Researcher: The surface this minibinder covers is mostly loops, with aromatic and charged side chains, on a bacterial NUDIX domain-containing protein.

The target sequence: MDTHIRVSTKALILRDNAILLVEYDDETGLHYNMPGGGVELDETLEEALKREMQEETCAEVEVGQPLIITEYEPKRNAFWGGTRHSLTVIFECKLTGDTEPQMPQKPDPNQTAVKWIPLVDLEKVELLPHVTDHILAYANKQENHYPIYLCEPINPDKVQKYL

The starting binder: GLSFEERLQLKKAQVKKELFNALQKIVAENADEITDEELEEIKKAGYKLYRELAKEVEEEFAQ

The predicted pose of the binder on its target:
Amino acid sequence: MDTHIRVSTKALILRDNAILLVEYDDETGLHYNMPGGGVELDETLEEALKREMQEETCAEVEVGQPLIITEYEPKRNAFWGGTRHSLTVIFECKLTGDTEPQMPQKPDPNQTAVKWIPLVDLEKVELLPHVTDHILAYANKQENHYPIYLCEPINPDKVQKYL
Amino acid sequence: GLSFEERLQLKKAQVKKELFNALQKIVAENADEITDEELEEIKKAGYKLYRELAKEVEEEFAQ
Repeated sequence: MDTHIRVSTKALILRDNAILLVEYDDETGLHYNMPGGGVELDETLEEALKREMQEETCAEVEVGQPLIITEYEPKRNAFWGGTRHSLTVIFECKLTGDTEPQMPQKPDPNQTAVKWIPLVDLEKVELLPHVTDHILAYANKQENHYPIYLCEPINPDKVQKYL
Repeated sequence: GLSFEERLQLKKAQVKKELFNALQKIVAENADEITDEELEEIKKAGYKLYRELAKEVEEEFAQ
């Protein structure tokens, strides 16, 4: 049986009422993601997140509590994610070290920028996964029971309120 | 207010949201009957249609 569910990690980093995002522009247009990526064999989720942060933004992070666990199943989300069933853990993180987040010298394909997006503008951009409301609730301290599990990962009627 | 470029990107994002949400609902409603190959074909067709609609939006904004 060839049933491989991908595990990935993402860093939720807030600073000065903005969130750190990675910008992509591909065949589906301009969109944003939190820094992070797939967990490799022989590393923990925290180790994978620190590695991915360095690779995508050149920055170092302290990994805190898990905030959001999303499950993406491609037939329920065919156009809003990849083709692989995945489980993603989004961690509360804070920058450490001296390096300001920036584009790496060898970025992933279609990565076009590393940006601080003001939280007041977050609903104006396409963020993947579609967890904008949960990020805003976290930032506004409107939830205190973490982590949140999202098994039905996207409610299309609540994605990107300004579209 | 919003700049020209911001209005363009918002309009393209709105077109994408409407198209992809509609196609996603159809795929999810038929998930038990859709093969992985059919999913890839539907996704490719959706991406192609989005690119065509986004180009039309760009042309409207250039007028």

Modeller: Every structure and binding outcome here is a computational prediction, and none comes from an assay.

Researcher: Explain briefly how L39Y, in the binder's second helix, changes binding.

Modeller: It leaves predicted binding about as is. Leucine rests against target P74 and K75. Tyrosine keeps both, reaches target A78 and hydrogen-bonds to the P74 backbone, but binder K43 loses its backbone bonds to target A78 and G81. Gains and losses may cancel, and the start remains the working design.

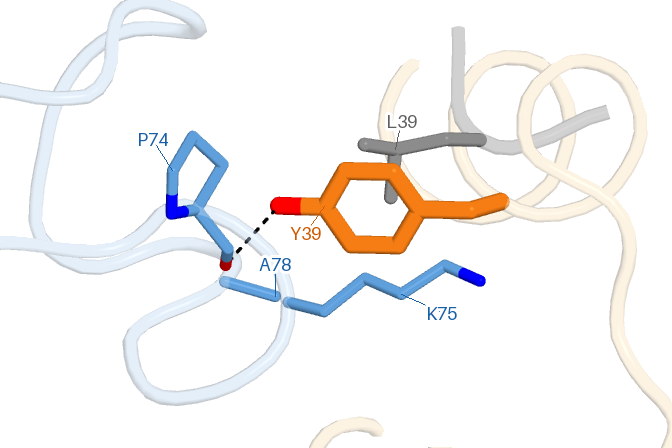
L39Y beside target P74, K75 and A78, with the old side chain gray, the new one orange and target residues blue. Throughout, dashed lines are the polar contacts of just the one model drawn; the text goes by what most predictions agree on, which may be fewer bonds.

Researcher: What would you anticipate from Y50H, further along that helix?

Modeller: A decline in predicted binding. Tyrosine lies against target T28, while the histidine variant cannot be placed reliably. The smaller, more polar ring may cover that threonine less well. Tyrosine stays.

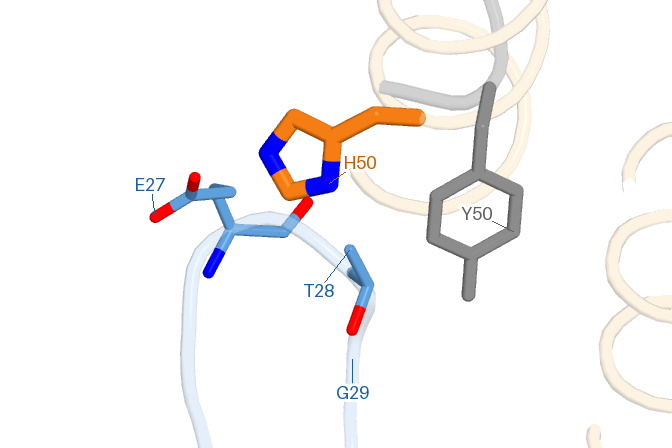
Y50H laid onto the earlier design's pose, near target E27, T28 and G29.

Researcher: Describe the binding consequence of Q24I, in the first helix.

Modeller: Decline, as modelled. Glutamine touches target R76 and N77 and hydrogen-bonds to the R76 backbone. Isoleucine yields no trustworthy pose, so a poor fit of its branched side chain against this loop is only a guess. The change is dropped.

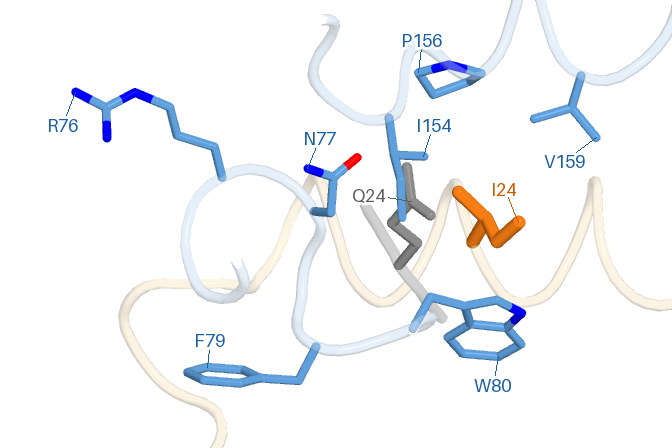
Q24I with target R76, N77, F79 and W80.

Researcher: Does K16E, also in the first helix, weaken or strengthen the association?

Modeller: It is predicted to weaken it. Lysine forms a salt bridge with target E126 and a hydrogen bond to the target's T28 backbone. The variant's placement is uncertain, but glutamate cannot donate that bond and would plausibly repel E126. Lysine is retained.

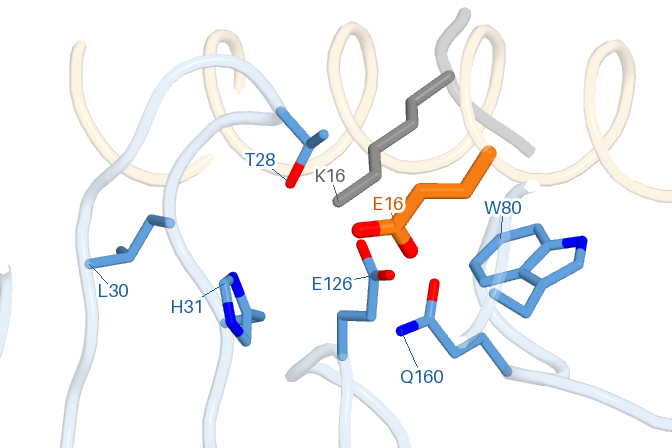
K16E laid onto the earlier design's pose, near target T28, W80 and E126.

Researcher: Does L23E loosen or tighten the binder's grip?

Modeller: Neither, the computed grip is essentially unchanged. This first-helix leucine contacts target F79, whereas glutamate meets target W80. Binder Y47 also gains W80, while binder K43 lets go of target A78, among other shifts. The position seems tolerant, and the working design keeps leucine.

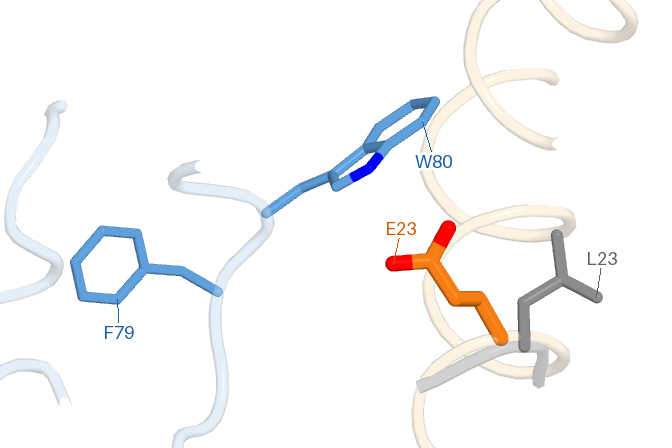
L23E beside target F79 and W80.

Researcher: I wonder whether K17H makes this a weaker binder.

Modeller: Not weaker; stronger, in fact, by prediction. From the first helix, lysine hydrogen-bonds to the backbone of target Q160. Histidine instead nestles against target W80 and Y162 and hydrogen-bonds to target E126 and Y162. A compact ring with polar nitrogens probably suits this mix of aromatic and acidic neighbours. This variant becomes the working design.

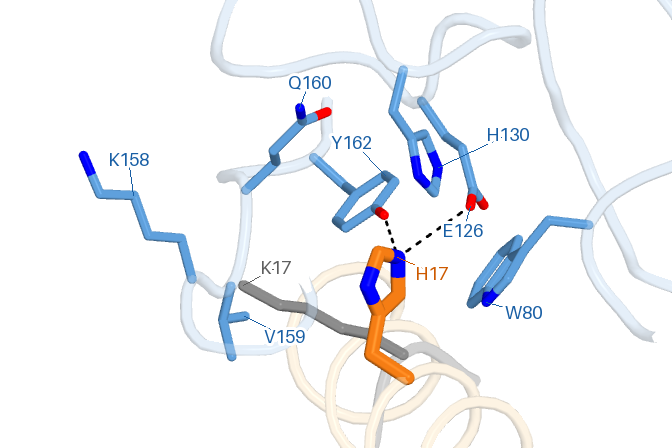
K17H among target W80, E126, Q160 and Y162.

Researcher: With H17 in place, how does Y50R change binding?

Modeller: It sharply erodes predicted binding, and is discarded. No dependable pose shows what becomes of tyrosine's contact with target T28. Since histidine also falls short, I infer that this spot prefers a broad aromatic face to a more polar or charged side chain.

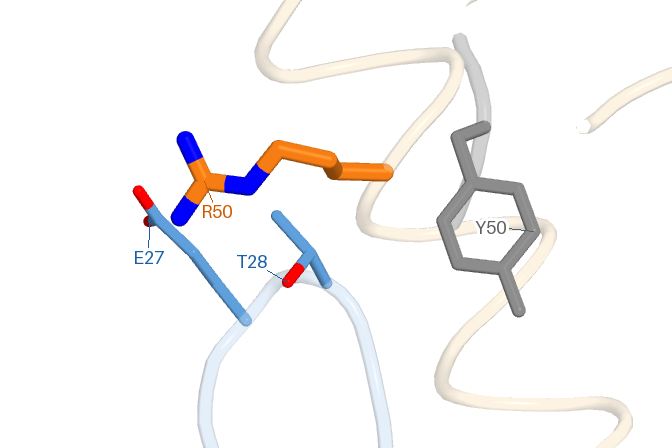
Y50R laid onto the earlier design's pose, near target E27 and T28.

Researcher: What outcome would you expect from K16Y?

Modeller: A large predicted decline. In the working design, lysine leans on target T28 and W80, bonds to the T28 backbone and pairs with target E126. Where tyrosine would sit is unclear, but it removes the positive charge and adds a rigid ring, either of which could hurt. Lysine stays.

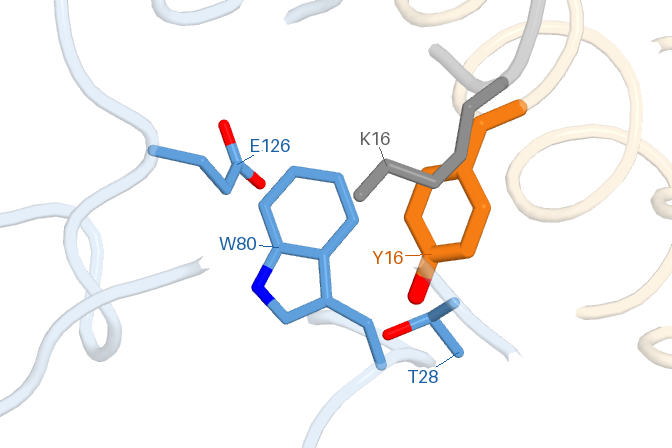
K16Y with target T28, W80 and E126.

Researcher: Sum up the binding consequence of L10A, early in the first helix.

Modeller: Essentially none is predicted. Leucine only grazes target K161 and Y162, and alanine just brushes target Y162 and L163. There is apparently little contact to lose in this pose. The change is not carried forward.

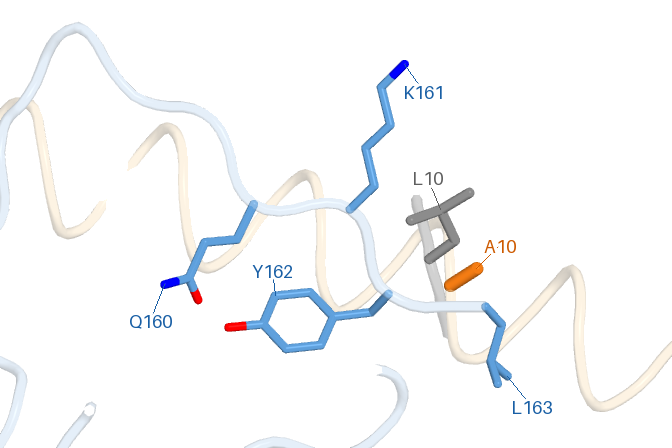
L10A near target K161, Y162 and L163.

Researcher: Does L39H strengthen or weaken the association?

Modeller: It weakens the modelled association. Histidine keeps leucine's contacts with target P74 and K75 and adds target T83. Elsewhere some contacts form, but binder K16 loses its packing against target W80, and binder N21 its hydrogen bond to that residue. Those distant losses may matter, since the local contacts do not explain the decline. Leucine remains.

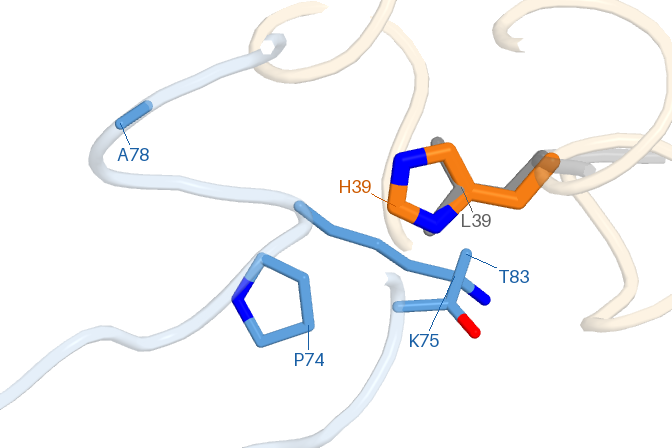
L39H beside target P74, K75, A78 and T83.

Researcher: Can you tell me whether F20I weakens or strengthens the grip?

Modeller: It weakens the predicted grip. From the middle of the first helix, phenylalanine spans target T28, F79 and W80, while isoleucine reaches only F79. The hydrogen bonds from binder H17 to target E126 and binder N21 to target W80 also disappear, despite gains along the second helix. The wide ring probably seats this whole region, and it is kept.

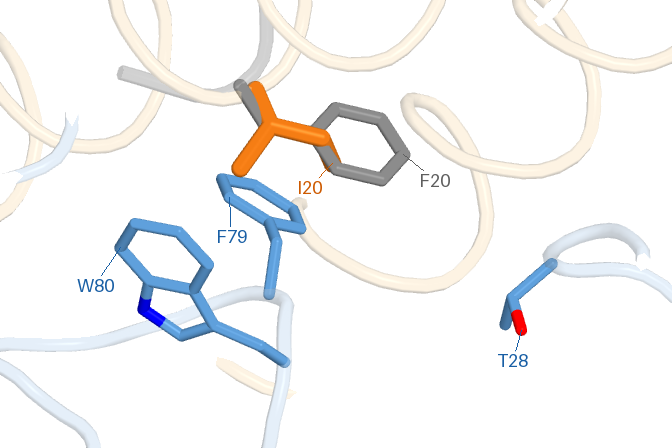
F20I with target T28, F79 and W80.

Researcher: Might I34M, in the loop between the helices, make a weaker binder?

Modeller: Not weaker, just about equivalent in the prediction. Both residues hydrogen-bond to target K75 through their own backbone, which likely explains why the side chain matters little. The working design is unchanged.

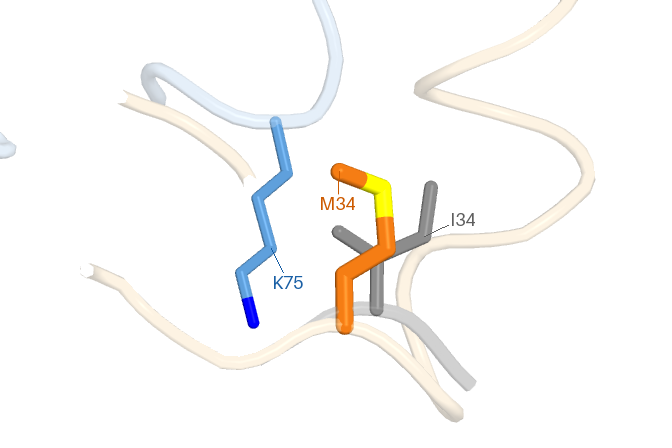
I34M beside target K75.

Researcher: What does K16H do to binding?

Modeller: It greatly erodes computed binding, leaves the pose unresolved and is set aside. Histidine is shorter than lysine and mostly neutral, so it probably cannot link target E126 and the T28 backbone in the same way. Glutamate, tyrosine and histidine together suggest a need for lysine's reach and charge.

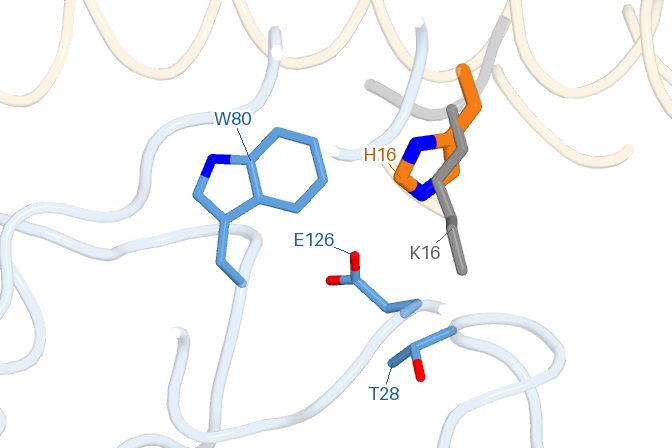
K16H with target T28, W80 and E126.

Researcher: If the first helix carries A13I, what do you anticipate?

Modeller: A large improvement in predicted binding. Alanine touches target Y162, whereas isoleucine settles against target V125 and E126, and binder L10 gains contact with target K124. The larger hydrophobic side chain plausibly fills space that a methyl group leaves open. It joins H17 in the working design.

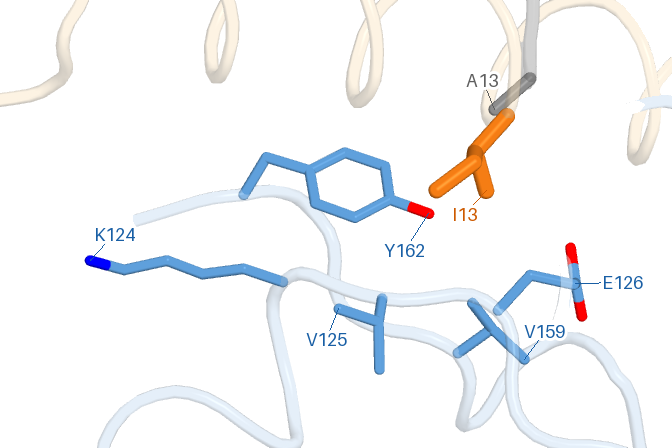
A13I among target K124, V125, E126 and Y162.

Researcher: What follows from L10Y?

Modeller: Decline, by prediction. Leucine now contacts target K124 and Y162, and tyrosine keeps only K124. Binder E6 also loses its salt bridge to that lysine, though it escapes the like charge of target D121. The bulkier ring may unsettle this end of the helix, so leucine stays.

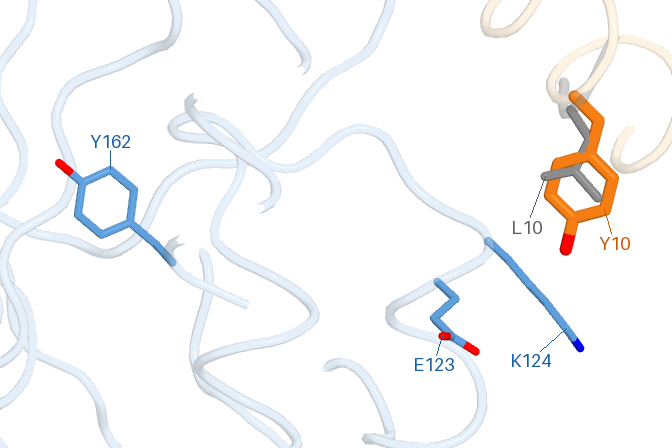
L10Y near target E123, K124 and Y162.

Researcher: Does Q24G weaken or strengthen the association?

Modeller: It is predicted to strengthen it. Glutamine here lies against target R76 and N77 and hydrogen-bonds to N77, while glycine hardly meets target A78 and F79. However, binder V27 gains contact with A78 and binder I42 with F79, although binder K43 releases A78. Removing the side chain may let the target loop settle against the helices, which would also fit the decline with isoleucine. The change is carried forward.

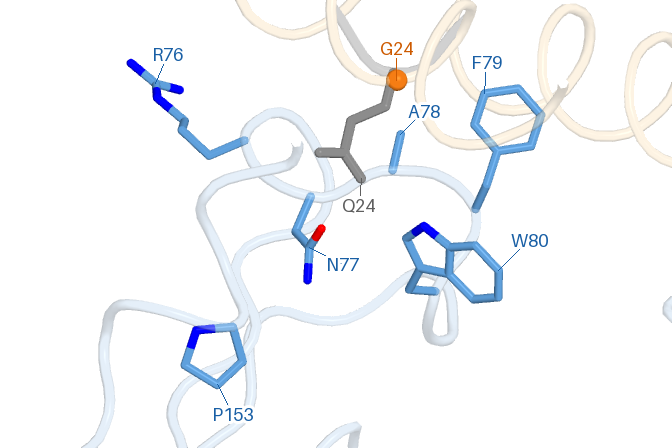
Q24G with target R76, N77, A78 and F79.

Researcher: Which design ranks best overall?

Modeller: The one combining A13I, K17H and Q24G. Its predicted binding is far better than the start's, and its interface is modelled with confidence.

Its sequence: GLSFEERLQLKKIQVKHELFNALGKIVAENADEITDEELEEIKKAGYKLYRELAKEVEEEFAQ

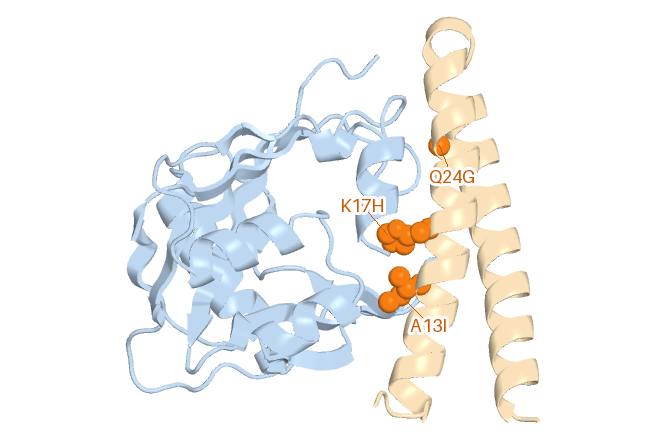
The whole final complex, with the target pale blue, the binder pale orange and the changes A13I, K17H and Q24G as orange spheres.

Researcher: What does this target want from a binder?

Modeller: The predictions favor a first helix that engages both the target's aromatic pair, F79 and W80, and its acidic E126. On the binder, that means a branched hydrophobic residue at 13 against target V125, lysine at 16 for the salt bridge, histidine at 17 for ring packing and hydrogen bonding, and phenylalanine across the aromatic patch at 20. Glycine is favored at 24, apparently to leave room for the target loop. On the second helix, they favor tyrosine at 50 over target T28, and leucine or tyrosine at 39 beside target P74.

They argue against replacing binder K16, and against isoleucine at 20 or 24, tyrosine at 10, histidine at 39, and histidine or arginine at 50. Binder positions 23 and 34 look more forgiving, though each is judged on a single substitution.